A tyrosine stands on a strand of the bacterial protein YybR, with an arginine nearby and a mixed helical surface of greasy, polar and charged side chains alongside. This site, on a putative HTH-type transcriptional regulator, is the target of an 83-residue helical minibinder. All structures and binding outcomes here come from prediction, and none has been measured.

Target sequence: MRWNEIGEVDCSVARALSVVGDRWTLLVLRDAFLGVRRFEDFRANTGASRPLLTERLTTLVEHGVLRRVRYQERPERYEYRLTEKGVGLYPVIVSLLAWGDRWMAGDDGPPVRLRHEPCGHTMTPELACPDCGETIDPRDVRPTLRPEHGAGPREISRAGRVGS

Starting binder sequence: MTKAEIFAGVVIEMAQAAGRNLSEEELIEIVQVARRSLTVDQFEEASNLLAEYVEEEGEGMESMARLVEMFREELEKMKRENQ

The two are predicted to dock like this:
Amino acid sequence: MRWNEIGEVDCSVARALSVVGDRWTLLVLRDAFLGVRRFEDFRANTGASRPLLTERLTTLVEHGVLRRVRYQERPERYEYRLTEKGVGLYPVIVSLLAWGDRWMAGDDGPPVRLRHEPCGHTMTPELACPDCGETIDPRDVRPTLRPEHGAGPREISRAGRVGS
Amino acid sequence: MTKAEIFAGVVIEMAQAAGRNLSEEELIEIVQVARRSLTVDQFEEASNLLAEYVEEEGEGMESMARLVEMFREELEKMKRENQ
Repeated sequence: MRWNEIGEVDCSVARALSVVGDRWTLLVLRDAFLGVRRFEDFRANTGASRPLLTERLTTLVEHGVLRRVRYQERPERYEYRLTEKGVGLYPVIVSLLAWGDRWMAGDDGPPVRLRHEPCGHTMTPELACPDCGETIDPRDVRPTLRPEHGAGPREISRAGRVGS
Repeated sequence: MTKAEIFAGVVIEMAQAAGRNLSEEELIEIVQVARRSLTVDQFEEASNLLAEYVEEEGEGMESMARLVEMFREELEKMKRENQ
């Protein structure tokens, strides 16, 4: 079975993309992780039109990725804050950052640097196995499909894997 | 909160943050966004919430009053399409 045959019908990636699967949403999330919280600041940073940004923020709040929080009562003013669900998207955002820094940064180097406050080091987050601590190489990962009706796991075709 | 409540709240905040009346083009785009994002019932709920805001706040929001008018016109079209 090939990766493209597994399809979007029962796919967690496809379900996630229904919420975050466009550049404007990803850029809003990037800004939210950088501490941007207000409509006009999102608009200025992303360059999105006000109607477009309205649509994207509505979607993120509806799905519980952001929540609207009143920070001033008179006049009423709101900011958008990451929820616990929204914080869970951090690995997606930093993976995009790491990939962009590696393959697309110019001679001036990466535009954004991350410091891990507990240890003070500038770093790029990595995926690691929770059991052995090794950094994940996708060539060492064998995905299997959940069986239907109690059948054993099915292996996914390697036709879509990138060789090393 | 319902999706209509979220949408209406974001629209109001966006309009307030603009610091000016919205252009006709911006208003048209907001209606188009609402049309593709909301069911007929949600669209009607959002329209009513926006109308309530305009009535309660009243001041200096000519483009919001126009938006409410545009929502009502579009809602009538949507109801005819469902017949």

Each variant makes one substitution in the best binder so far, called the reference, and is compared with it.

What does V10A do to binding strength? Predicted binding falls sharply, so valine stays. In the binder's first helix, V10 rests against target F39, T54 and Y80, whereas the alanine variant cannot be placed reliably on the target. Losing two methyl groups probably leaves this patch underfilled.

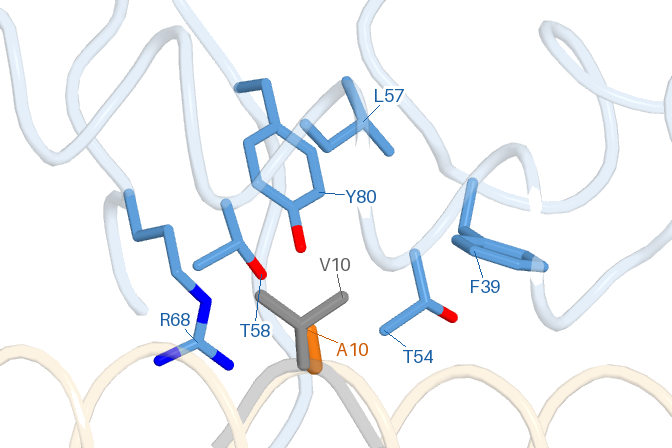
V10A is shown near target F39, T54 and Y80, with the old side chain gray, the new one orange and target residues blue. These views use one predicted model apiece and draw its polar contacts as dashes; the text counts only contacts that most of the models share.

What is your call on I6N: keep, cut or indifferent? Keep; predicted binding improves, and this variant becomes the reference. Binder I6, also in the first helix, touches target T58, V61 and E62, while asparagine retains only V61. Elsewhere, binder A17, E26 and I30 gain packing against target F39, P51 and T54, respectively, though the losses include binder K3's salt bridge to target E62. A smaller, neutral polar residue may suit this partly polar spot.

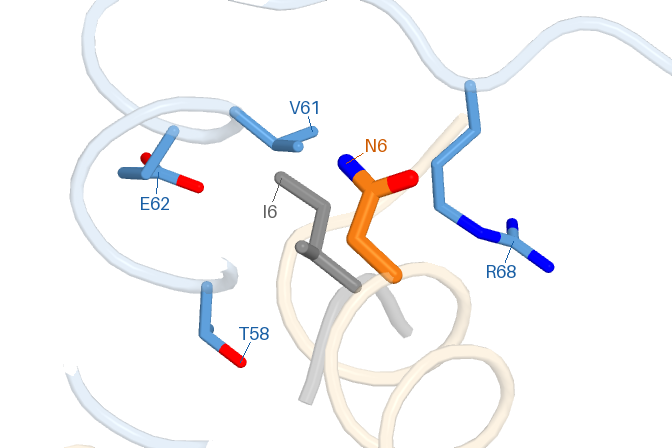
I6N is shown with target T58, V61, E62 and R68.

True or false: would M14F cost the binder some binding? True; the predicted loss is large, and methionine stays. Binder M14 lies against target F39 and R50, but with phenylalanine no dependable complex emerges. A flexible chain can plausibly thread between these neighbors where a rigid ring cannot.

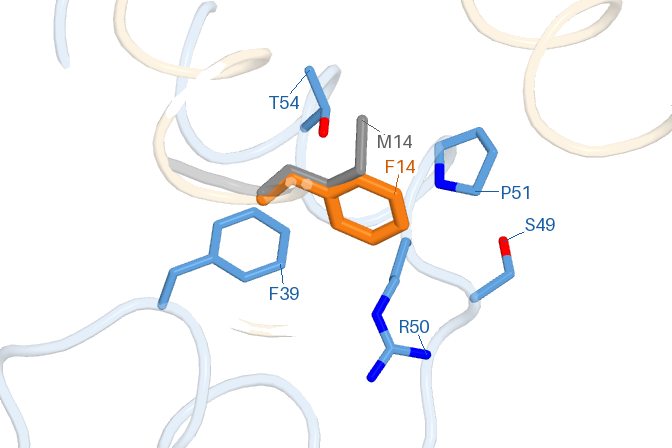
M14F is overlaid on the reference pose beside target F39, R50 and P51.

Does N6E represent an improvement? No, it is a severe regression in modelled binding, so asparagine remains. Binder N6 touches target V61, while the glutamate variant has no convincing placement. Its negative charge may be repelled by nearby target E62, a problem neither isoleucine nor asparagine would face.

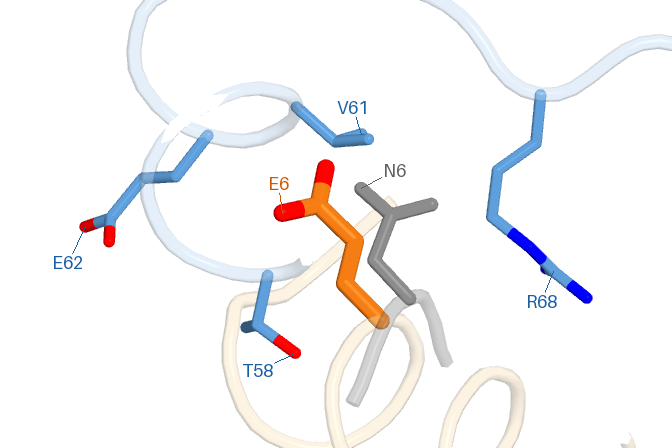
N6E appears beside target T58, V61 and E62.

Should F7A be avoided? Yes, expected binding drops steeply, and the reference stands. The ring of binder F7 covers target T58, and without it the binder's position becomes uncertain. Alanine is probably too short to supply the same nonpolar surface against the threonine's methyl group.

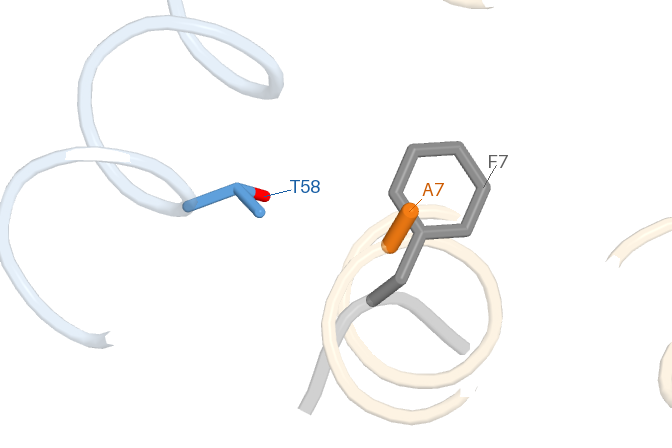
F7A is drawn with target T58.

Would you say M14Q binds more tightly or more loosely than the reference? Far more loosely, by prediction, so methionine stays again. Binder M14's packing against target F39 and R50 gives way to an unreliable model of the complex. Glutamine is flexible and similar in length, which suggests that this position also needs nonpolar character.

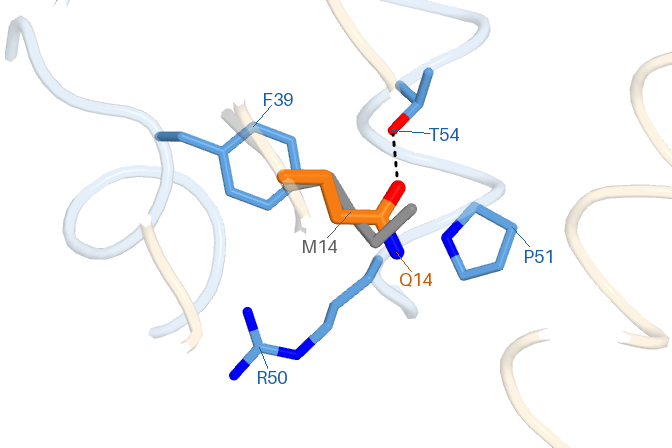
M14Q is shown among target F39, R50, P51 and T54.

How does V10Q affect binding strength? Computed binding decreases greatly, and valine is retained. In the current reference, binder V10 nestles against target T54 and Y80; the glutamine variant finds no clear seat. A longer polar chain may crowd this space or bury an amide without partners. Together with V10A, this points to a need for both the size and the greasiness of valine.

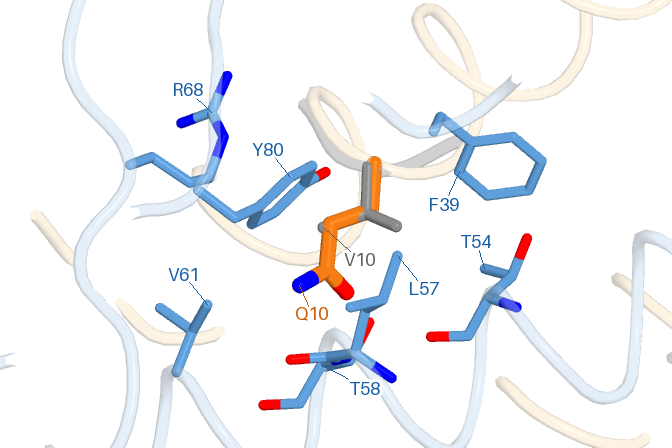
V10Q is overlaid on the reference pose near target T54, L57 and Y80.

Keep, cut or indifferent: where does E57F belong? Cut; predicted binding is much worse. Binder E57, in the third helix, only grazes target P75, and phenylalanine makes no lasting contact with the target. Binder I30 also loses its packing against target T54, but these small changes do not explain so large a drop.

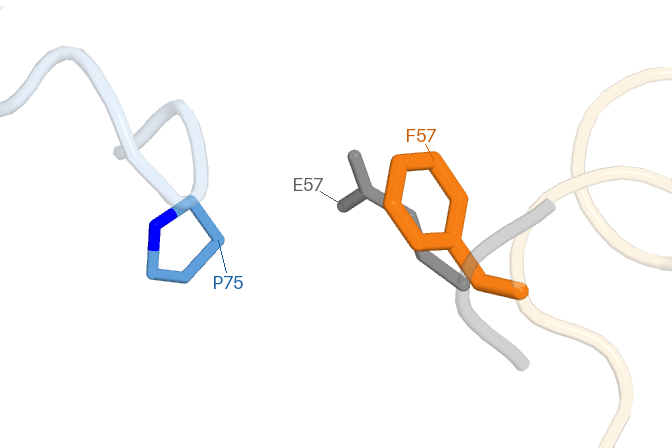
E57F appears with target P75.

Is it true or false that I30F costs some binding? True; binding is predicted to weaken, so the reference holds. In the second helix, binder I30 meets target P51 and T54, and phenylalanine adds target R50. However, amid other shifts, binder E13 loses its salt bridge to target R68 and binder A17 leaves target F39. The bulkier ring may gain local contact by nudging the first helix out of place.

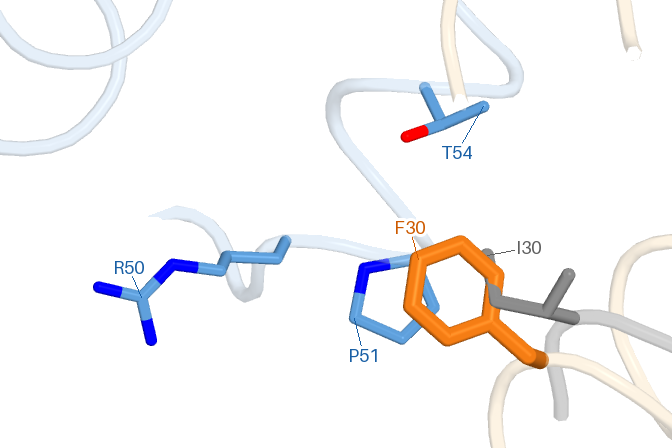
I30F is drawn beside target R50, P51 and T54.

Is I30T an improvement? Yes, modelled binding improves, making I6N+I30T the reference. Threonine merely brushes target P51, giving up isoleucine's packing there and on target T54. Meanwhile, binder V10 reaches target L57, binder Q16 hydrogen-bonds to the backbone of target E76, and binder R20 no longer sits near the like charge of target R50. Less bulk here may let the first helix settle better, consistent with the phenylalanine result.

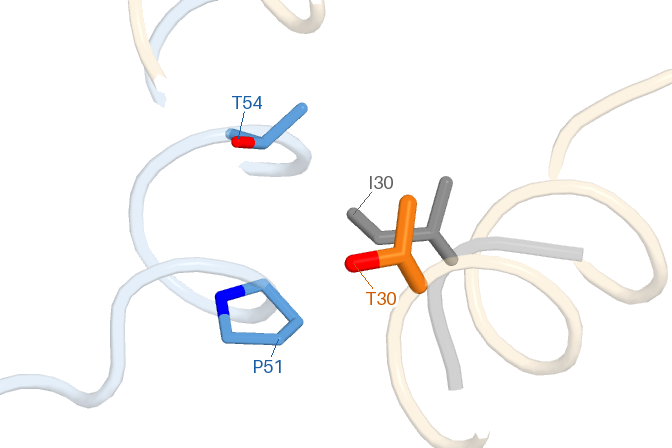
I30T is shown with target P51 and T54.

Is E29T a substitution to avoid? Yes, predicted binding drops, and glutamate stays. Both side chains touch target P51 from the second helix. However, binder V10 and Q16 lose their new contacts with target L57 and E76, and binder R20 again approaches target R50. The glutamate's negative charge may help offset those arginines.

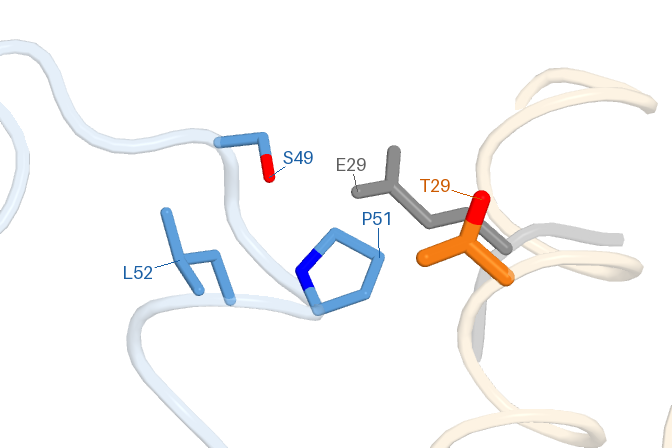
E29T appears near target S49, P51 and L52.

Could you tell whether E13V binds more tightly or more loosely than the reference? Much more loosely, the prediction says, so it is set aside. From the first helix, binder E13 forms a salt bridge with target R68, hydrogen-bonds to target Y80, and lies against both and target Y78. Valine can make neither polar bond, which probably explains why its variant lacks a trustworthy binding arrangement.

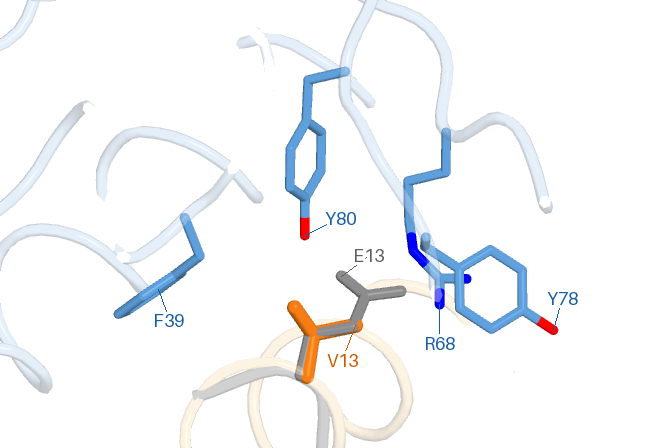
E13V is drawn with target R68, Y78 and Y80.

What impact does A17I have on binding strength? Predicted binding is essentially unaffected, so alanine remains. Either residue contacts target F39 and E40 from the first helix. Elsewhere, gains such as binder M14 meeting target P51 come with losses such as binder V10 leaving target L57. The extra bulk seems tolerated without net benefit.

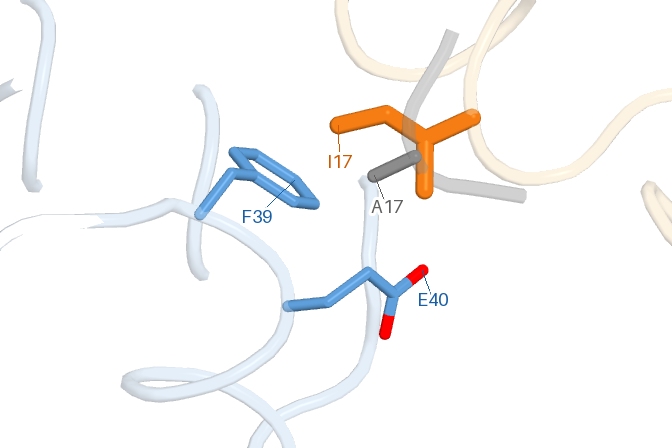
A17I is shown beside target F39 and E40.

Would you keep E13D, cut it or be indifferent? Keep; computed binding improves, and it joins the reference. Aspartate preserves the salt bridge to target R68 and the hydrogen bond and packing with target Y80, while shedding glutamate's packing against target R68 and Y78. The backbone of binder G9 also gains a hydrogen bond to target R68. The shorter acid may draw the helix closer while supplying the chemistry that valine lacks.

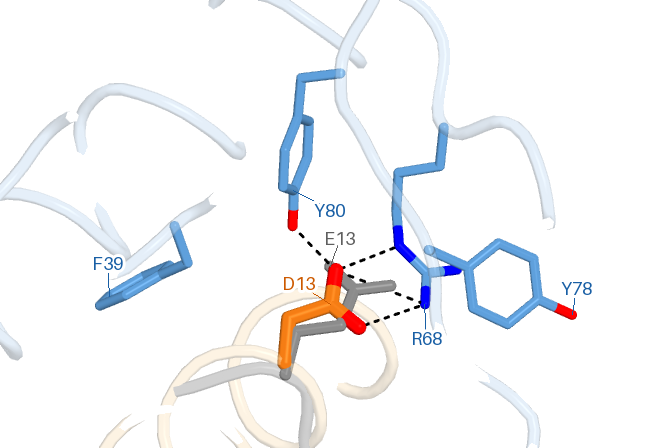
E13D appears among target F39, R68, Y78 and Y80.

True or false: does F7N sacrifice binding? True; the expected loss is large, and phenylalanine stays. Binder F7 here rests on target T54 and T58, whereas asparagine touches target T58 and E62. Binder N6, V10 and E26 also lose packing against target V61, T58 and R50, respectively. As with alanine, a small side chain apparently cannot replace the broad nonpolar ring.

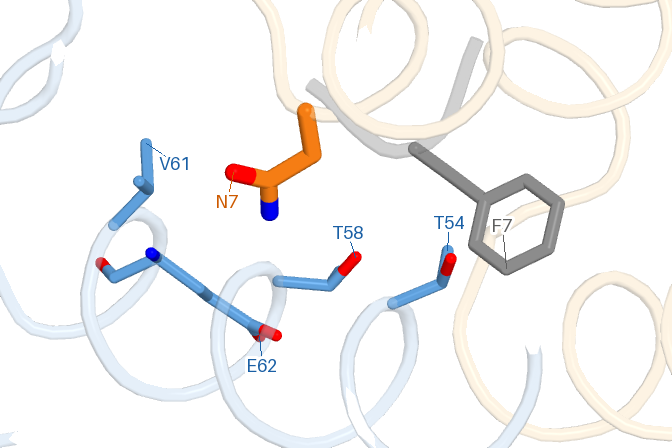
F7N is drawn near target T54, T58, V61 and E62.

The best design overall is I6N+E13D+I30T, which is predicted to bind far better than the start and has a confidently modelled interface.

Final binder sequence: MTKAENFAGVVIDMAQAAGRNLSEEELIETVQVARRSLTVDQFEEASNLLAEYVEEEGEGMESMARLVEMFREELEKMKRENQ

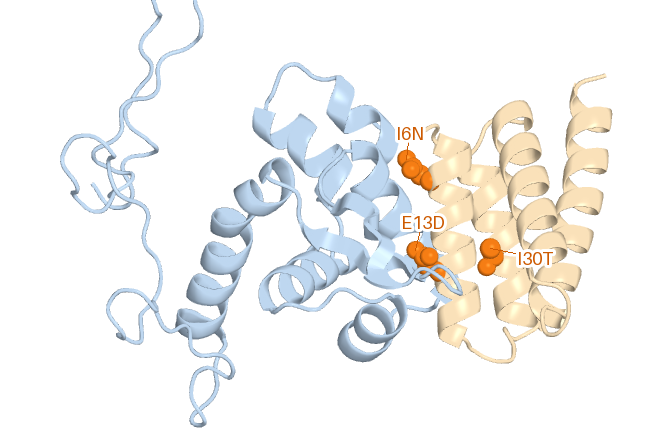
The final complex shows the target in pale blue and the binder in pale orange, with the I6N+E13D+I30T side chains as orange spheres.

For this target, the predictions favor an interface carried by the binder's first helix. Its nonpolar center needs a broad ring at F7 over target T54 and T58, a compact branched chain at V10 against target T54, L57 and Y80, and a flexible greasy chain at M14 beside target F39 and R50. Binder position 13 calls for an acid, preferably aspartate, facing target R68 and Y80. Neutral asparagine suits position 6, and position 17 accepts alanine or isoleucine.

In the binder's second helix, the predictions favor a small threonine at 30 and glutamate at 29. Binder E26 and R36 pair with target R50 and E55, though no variant tests their worth. The models argue against shrinking binder F7 or V10, putting polar amides at 7, 10 or 14, adding phenylalanine at 14, 30 or 57, removing the acid at 13, or placing a negative charge at 6 beside target E62.